A lysine on one strand of the target, a DUF538 family protein from vascular plants (Tracheophyta), meets the CDR3 loop of the starting nanobody, within a site that also presents a tryptophan and a phenylalanine. All structures and binding outcomes described here are computed, and none comes from an experiment.

Target sequence: MADQDLKKDAVVWKGPESLKQAISLLEEFKLPGGLLPLEEVIEVGYVKATGYMWITTAKKIEHNFAKIKKLVSYSTSIHGFLSDKKIAKLQGVKAKELLIWAPVGQIMADADDAVKSVHFKSFAGITKTFPTEAFALGE

Starting nanobody: QVQLQESGGGLVQAGGSLRLSCAASGSTSGINGMGWYRQAPGKQREFVAISYGGITEYAGSVKGRFTISRDNAKNTVYLQMNSLEPEDTAVYYCNVQKGPDDYWGQGTQVTVSA

Predicted starting complex, target first:
């Protein structure tokens, strides 16, 4: 693939401790740290200039966010662009809607300092809104 | 295992049209989504269009110019690309969704010359 240009000047963390770096990045951008409840993380990369972040894991997972009873799948390759309170052009994440797994194209937190909601958007902009506490670490 | 066969790519002048096809074979039971992504050099693979669960979605950059359609009896997805622009130049990948899992074709090159 032509992702060498995307990853230029990236900081890369390897091994299971790299999940802490991904959580730290989410929190730096004012996103809940529990948005990516990943396991068996192999590598996390981040390009400061563009906000590009990628995460590689050994296996996919499905995680149930108990407070909203929403099942979300995470592939072994997740990537997107971080900016203030947002992950844009997200790939590798799907939310289950009844019998269908809908791709998540963007996650946004509310703008205010008391962030109340997180918005999951499809690639076409169809939005589902959930309370922020559903995505706290450990949830 | 799902096998994907793409066709229809090529070179076209700006303003022209192309139609991409992708046929799925093998373990096709449980296919719930079919669509297209594209990747230009140095860029992230980006969403183009998907048809899943009776829903059709398009990237904003192609809406009104591209039309996705499916023939479920043939497990085939099509992308009609009209009013092509040089910015549409990319490798186009067929995407098939089976449960939460994605399957990808090898890609077909679309080149739009000015």
């Amino acid at each position: 693939m032509a992702d060498q240009d995307l990853k230029k000047d990236a900081v890369v963390w390897k091994g299971p401790e790299s999940l802490k770096q991904a959580i730290s990045l989410l929190e730096e951008f004012k996103l809940p740290g529990g948005l990516l409840p990943l396991e068996e993380v192999i590598e996390v990369g981040y390009v400061k200039a563009t906000g590009y972040m990628w995460i590689t894991t050994a296996k996919k997972i499905e995680h149930n966010f108990a407070k909203i009873k929403k099942l979300v799948s995470y592939s072994t390759s997740i990537h997107g662009f971080l900016s203030d309170k947002k992950i844009a052009k997200l790939q590798g994440v799907k939310a289950k809607e009844l019998l269908i797994w809908a791709p998540v194209g963007q996650i946004m937190a509310d703008a205010d300092d008391a962030v109340k909601s997180v918005h999951f958007k499809s690639f076409a902009g169809i939005t589902k809104t959930f309370p922020t506490e559903a995505f706290a670490l450990g949830e | 295992q799902v096998q994907l066969q793409e066709s229809g790519g090529g070179l076209v002048q700006a303003g022209g049209s192309l139609r991409l096809s992708c046929a799925a074979s093998g373990s096709t039971s449980g296919i719930n989504g079919m669509g297209w992504y594209r990747q230009a050099p140095g860029k992230q693979r980006e969403f183009v269009a998907i048809s899943y669960g009776g829903i059709t979605e398009y990237a904003g950059s192609v809406k009104g110019r591209f039309t996705i359609s499916r023939d479920n009896a043939k497990n085939t997805v099509y992308l009609q690309m009209n009013s092509l622009e040089p910015e549409d130049t990319a490798v186009y990948y067929c995407n098939v969704q089976k449960g939460p899992d994605d399957y990808w074709g090898q890609g077909t090159q679309v080149t739009v010359s000015a």

Residues are numbered sequentially along each chain, without an antibody scheme. The lysine, target K94, is contacted by binder Q97, P100 and D102, while binder D101 pairs with target K60. In CDR2, binder Y52 lies against target I100, A102 and P103, and binder E57 reaches target S122 and A124. From the framework, Y37 and F47 rest on target F123, and Q44 and R45 add hydrogen bonds.

Trial 1 changes P to H at position 100 in CDR3, where the proline rests on target W101 and hydrogen-bonds through its backbone to target K94. The variant is a far poorer predicted binder, with no reliable placement on the target. Histidine lacks proline's restraint on the backbone, so the loop may lose its shape.

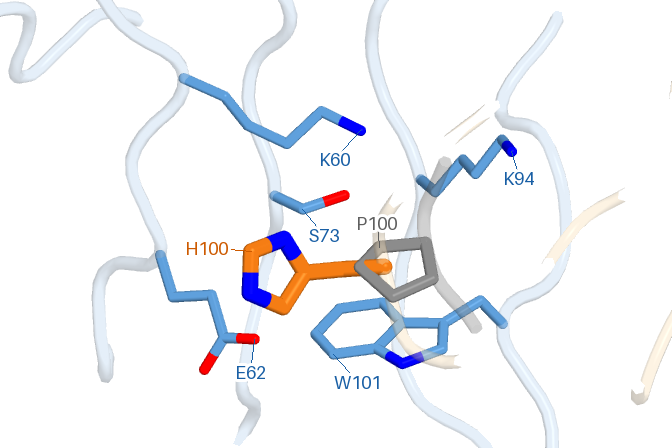
P to H at binder position 100, with the old side chain in gray, the new one in orange, and target residues including K94 and W101 in blue. Only one of the repeated predictions is pictured each time, with dashes for its possible hydrogen bonds; the text goes by what most predictions agree on, which may be fewer bonds.

Trial 2 combines N to D at position 32 in CDR1 with Y to F at position 52 in CDR2. The asparagine grazes target I100 and W101, and the tyrosine covers target I100, A102 and P103. This design is predicted to bind more weakly than the start. F52 keeps the ring contacts and D32 settles against target I100, but binder E57 loses its hydrogen bond to target S122. At target K94, backbone bonds from binder G99 and D101 replace that from P100, and Q97 no longer packs there. This rearrangement may be the cost, though the trial does not separate the two changes.

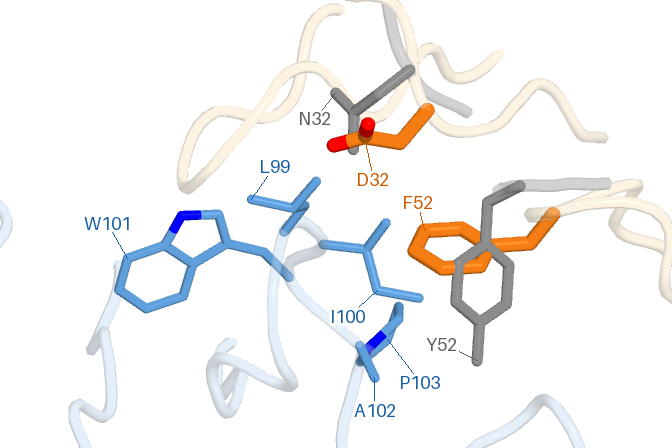
N to D at position 32 and Y to F at position 52, with target I100, W101, A102 and P103.

In trial 3, I to F at position 50 in CDR2 accompanies D to E at position 102 in CDR3. The isoleucine only brushes target P103, while the aspartate forms a salt bridge with target K94. Predicted binding is much weaker, and the geometry of the complex becomes uncertain. The ring may be too bulky, or the longer acid may misplace its charge.

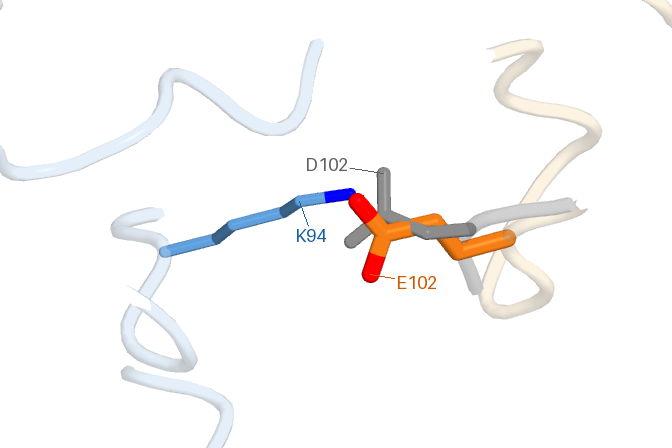
D to E at position 102, laid onto the working design's pose beside target K94.

Trial 4 makes G to A at position 53 in CDR2 and D to E at position 101 in CDR3. The glycine scarcely meets target I100, and the aspartate lies against target K60 in a salt bridge. The result is a much poorer predicted binder whose contacts cannot be assigned. Either the loop needs glycine's backbone freedom or the salt bridge needs the shorter acid, or perhaps both, but these remain conjectures.

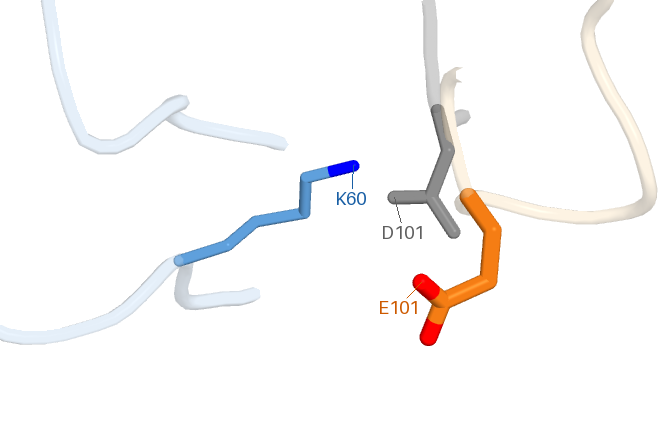
D to E at position 101, with target K60.

Trial 5 pairs G to R at position 53, at the edge of target I100, with P to V at position 100, which contacts target W101 and K94. The pair is predicted to bind far more weakly, and no dependable complex emerges. Valine is nonpolar like proline but lacks its ring, and arginine adds bulk and charge, so either could be responsible.

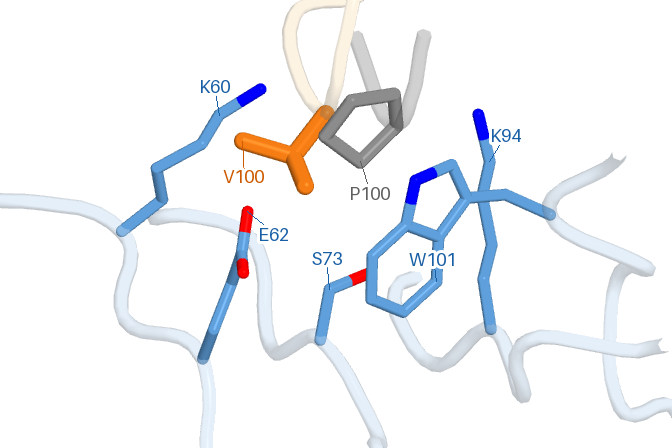
P to V at position 100, with target K60, E62, S73, K94 and W101.

Trial 6 alters neighbors in CDR2: E to D at position 57 and Y to F at position 58. The glutamate hydrogen-bonds to target S122 and leans on target A124, which the tyrosine hardly reaches. These changes give a far poorer predicted binder with no well-defined position on the target. Aspartate may be too short to reach S122, although the lost tyrosine hydroxyl could also matter.

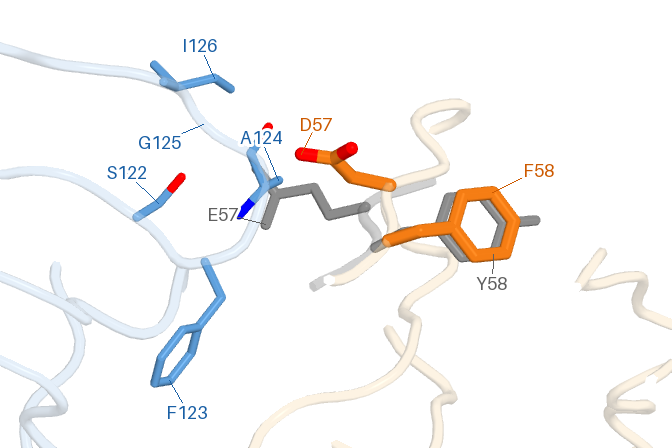
E to D at position 57 and Y to F at position 58, with target S122, F123 and A124.

Trial 7 tests N to R at position 32, where the asparagine lightly touches target I100 and W101. Binding is predicted to be much weaker, and the modelled arrangement is unreliable. A long, charged side chain probably fits badly beside this nonpolar patch. The starting nanobody remains the working design.

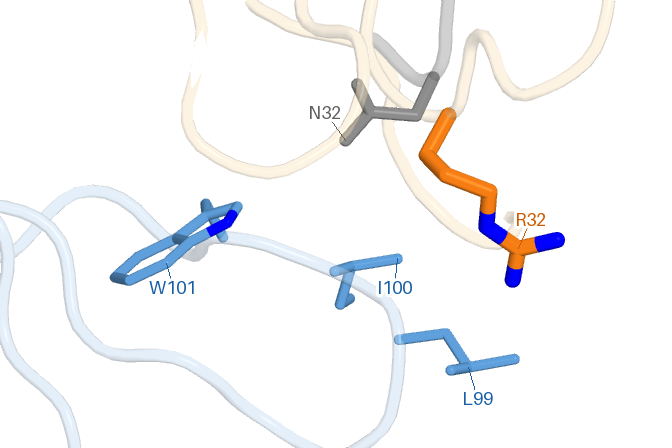
N to R at position 32, with target L99, I100 and W101.

Trial 8 joins N to S at position 32, on the fringe of target I100 and W101, with Q to M at position 97 in CDR3. The glutamine lies against target K94 and hydrogen-bonds both to it and to the backbone of target W101. This variant is a better predicted binder, and both changes enter the working design. S32 makes no lasting contact, while M97 gives up the hydrogen bonds and rests on target P103. A flexible, nonpolar methionine plausibly suits that proline ring, but the smaller residue at position 32 may share the credit.

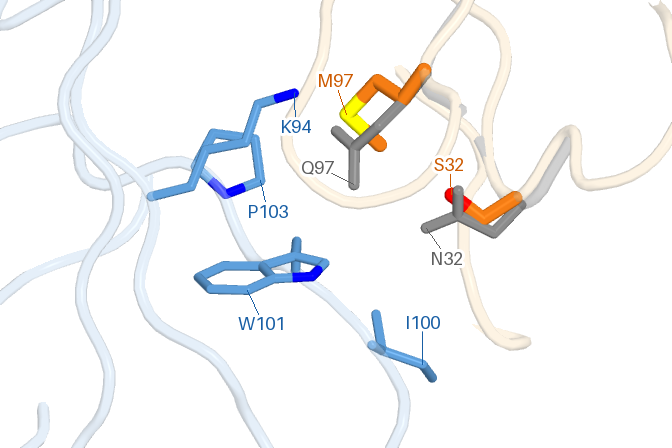
Q to M at position 97 and N to S at position 32, with target K94, I100, W101 and P103.

Trial 9 changes I to L at position 50, where the isoleucine makes only glancing contact with target P103. The variant is predicted to bind more tightly than the working design and replaces it. L50 sits against target F123, joining binder Y37 and F47 on that ring. Binder Y37 also gains contact with target Q91, and binder E57 adds a hydrogen bond to the backbone of target A124. Leucine branches farther from the backbone than isoleucine, which likely brings the same nonpolar volume within reach of F123.

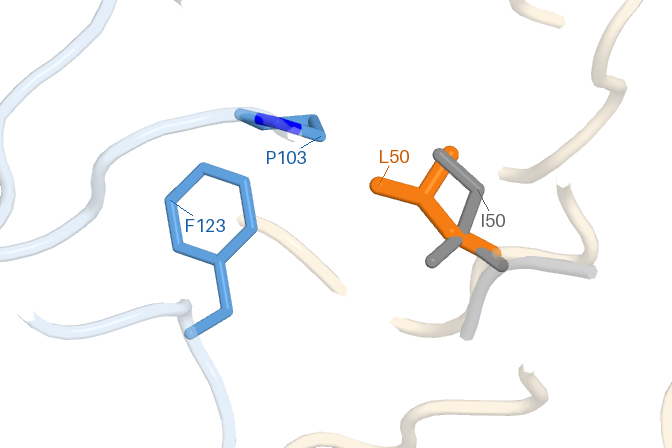
I to L at position 50, with target P103 and F123.

Trial 10 introduces G to Y at position 99, a CDR3 glycine that skims target K94 and W101. Compared with the working design, now carrying S32, L50 and M97, it is a far poorer predicted binder and cannot be placed with confidence. The loop may lack room for a ring, or may need a backbone conformation that favors glycine.

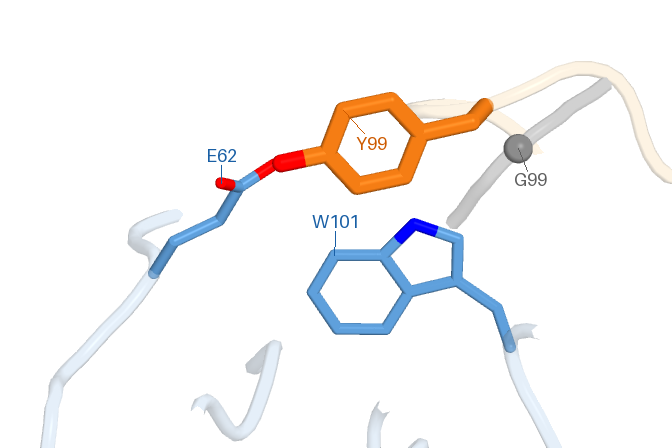
G to Y at position 99, laid onto the working design's pose beside target E62 and W101.

In trial 11 the change is P to F at position 100, replacing the proline that meets target W101 and K94. Much weaker binding is predicted, with no trustworthy set of contacts. Phenylalanine could in principle stack on a tryptophan, so the result suggests that proline's compact shape or backbone restraint matters more than added nonpolar surface.

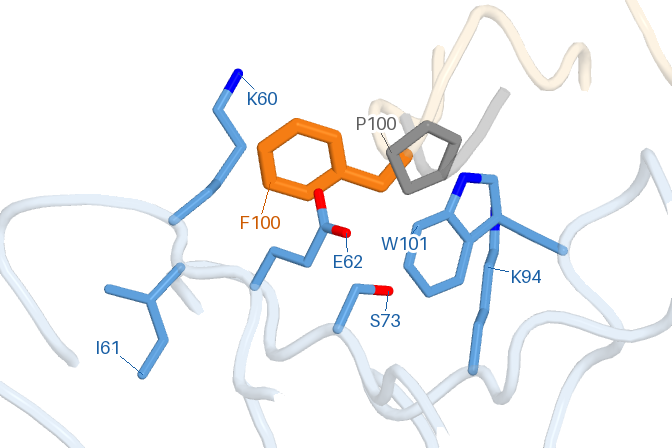
P to F at position 100, with target residues including K60, K94 and W101.

Trial 12 makes Y to F at position 52 alone, removing the hydroxyl from the ring that covers target I100, A102 and P103. The design is predicted to bind far more weakly, and its orientation on the target is unresolved. The hydroxyl appears to matter, consistent with trial 2, where the loss is smaller in a different sequence background. The contacts do not explain why, since the tyrosine shows no hydrogen bond to the target.

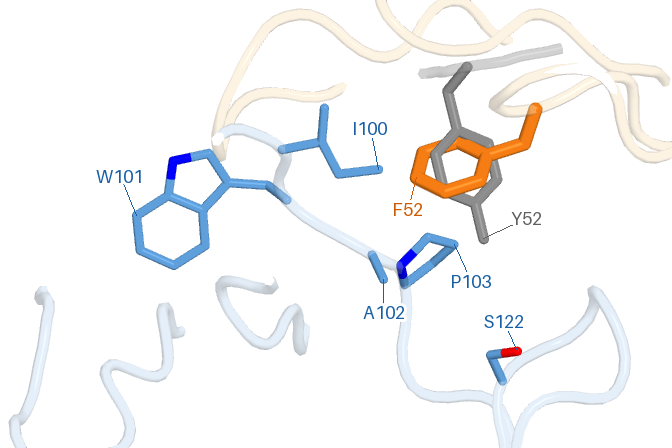
Y to F at position 52, with target I100, W101, A102, P103 and S122.

Trial 13 combines G to W at position 53, close to target I100, with D to Q at position 101, the salt-bridge partner of target K60. A much poorer predicted binder results, without a credible bound structure. Glutamine removes the charge that complements the lysine, and tryptophan may crowd CDR2. Because both change together, neither position is singled out.

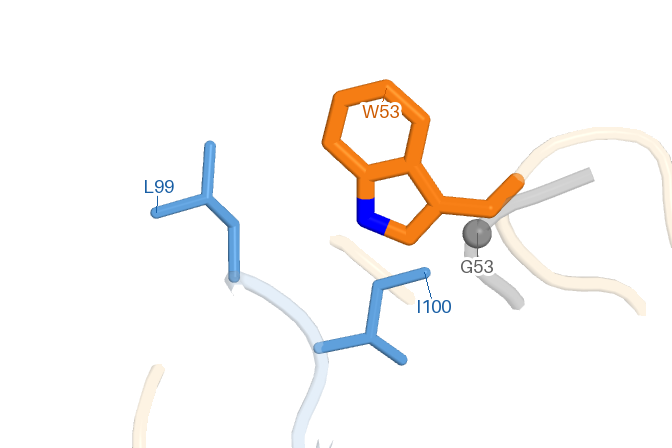
G to W at position 53, laid onto the working design's pose beside target L99 and I100.

Trial 14 changes P to G at position 100, removing the ring that lies on target W101 from the residue whose backbone bonds to target K94. This variant is predicted to bind far more weakly, and its interface is undefined. Histidine, phenylalanine, glycine and, in a paired change, valine all fare alike, which points to a need for proline's rigid ring more than to any particular size.

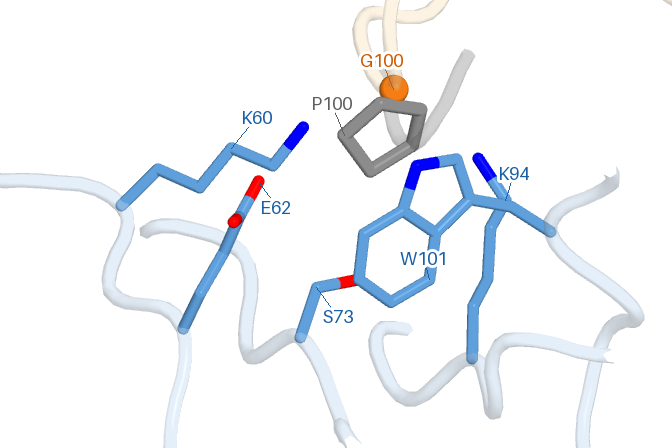
P to G at position 100, with target K60, E62, S73, K94 and W101.

Trial 15 tests E to N at position 57. In the working design the glutamate rests on target A124 and hydrogen-bonds to its backbone and to target S122. The variant is a far poorer predicted binder, with no settled position on the target. Asparagine, like the aspartate of trial 6, is shorter than glutamate, so reach is a plausible common cause, and lost charge may contribute here.

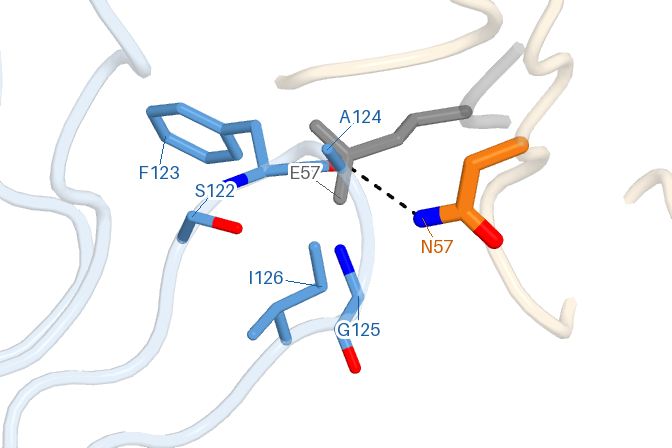
E to N at position 57, with target S122, F123, A124, G125 and I126.

Trial 16 makes D to N at position 102, where the aspartate pairs with target K94. Predicted binding is much weaker, and no convincing complex forms in the model. Asparagine has nearly the same size but no charge, so loss of the salt bridge is the likely cause. Glutamate keeps the charge in trial 3, but the accompanying change there leaves its own effect unknown.

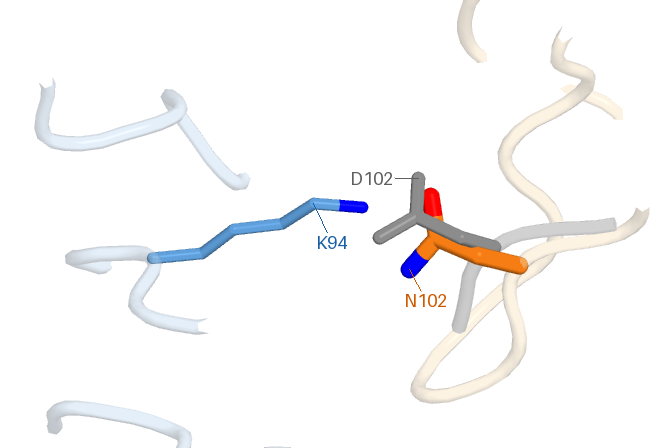
D to N at position 102, laid onto the working design's pose beside target K94.

The best design overall is that of trial 9, carrying N to S at position 32, I to L at position 50 and Q to M at position 97. It is a far better predicted binder than the start, and its interface is modelled with confidence.

Final sequence: QVQLQESGGGLVQAGGSLRLSCAASGSTSGISGMGWYRQAPGKQREFVALSYGGITEYAGSVKGRFTISRDNAKNTVYLQMNSLEPEDTAVYYCNVMKGPDDYWGQGTQVTVSA

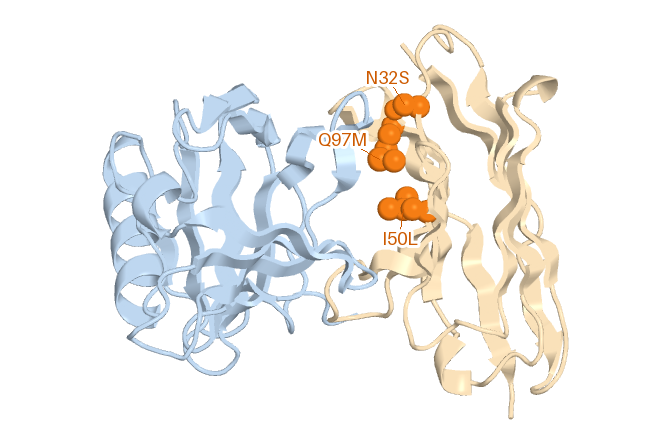
The whole final complex, with the target in pale blue, the binder in pale orange and the side chains that differ from the start as orange spheres.

Against this target, the predictions favor a binder that covers two nonpolar patches and meets two lysines with acids. Target F123 takes aromatic and aliphatic side chains, here binder Y37, F47 and L50. The target strand from I100 to P103 takes binder Y52, hydroxyl included, along with P100 on target W101 and M97 against target P103 and K94. That methionine is favored together with a small serine at binder position 32. Aspartates at binder positions 101 and 102 pair with target K60 and K94, with the clearer evidence for 102, and a glutamate at 57 reaches target S122 and A124. Binder Q44 lies among target L6, Y52, H79 and F81 and hydrogen-bonds to H79 and the K89 backbone, while the backbone of binder R45 bonds to target Q91, although no trial tests these framework contacts.

The predictions disfavor replacing binder P100, neutralizing D102, shortening E57, or placing arginine at 32 or tyrosine at 99. Side chains at 53, phenylalanine at 50 or 58, and replacements for D101 also warrant caution, though they appear only in paired changes. Even conservative substitutions can be costly at this site, and the predicted gains accompany better nonpolar packing with both salt bridges left intact.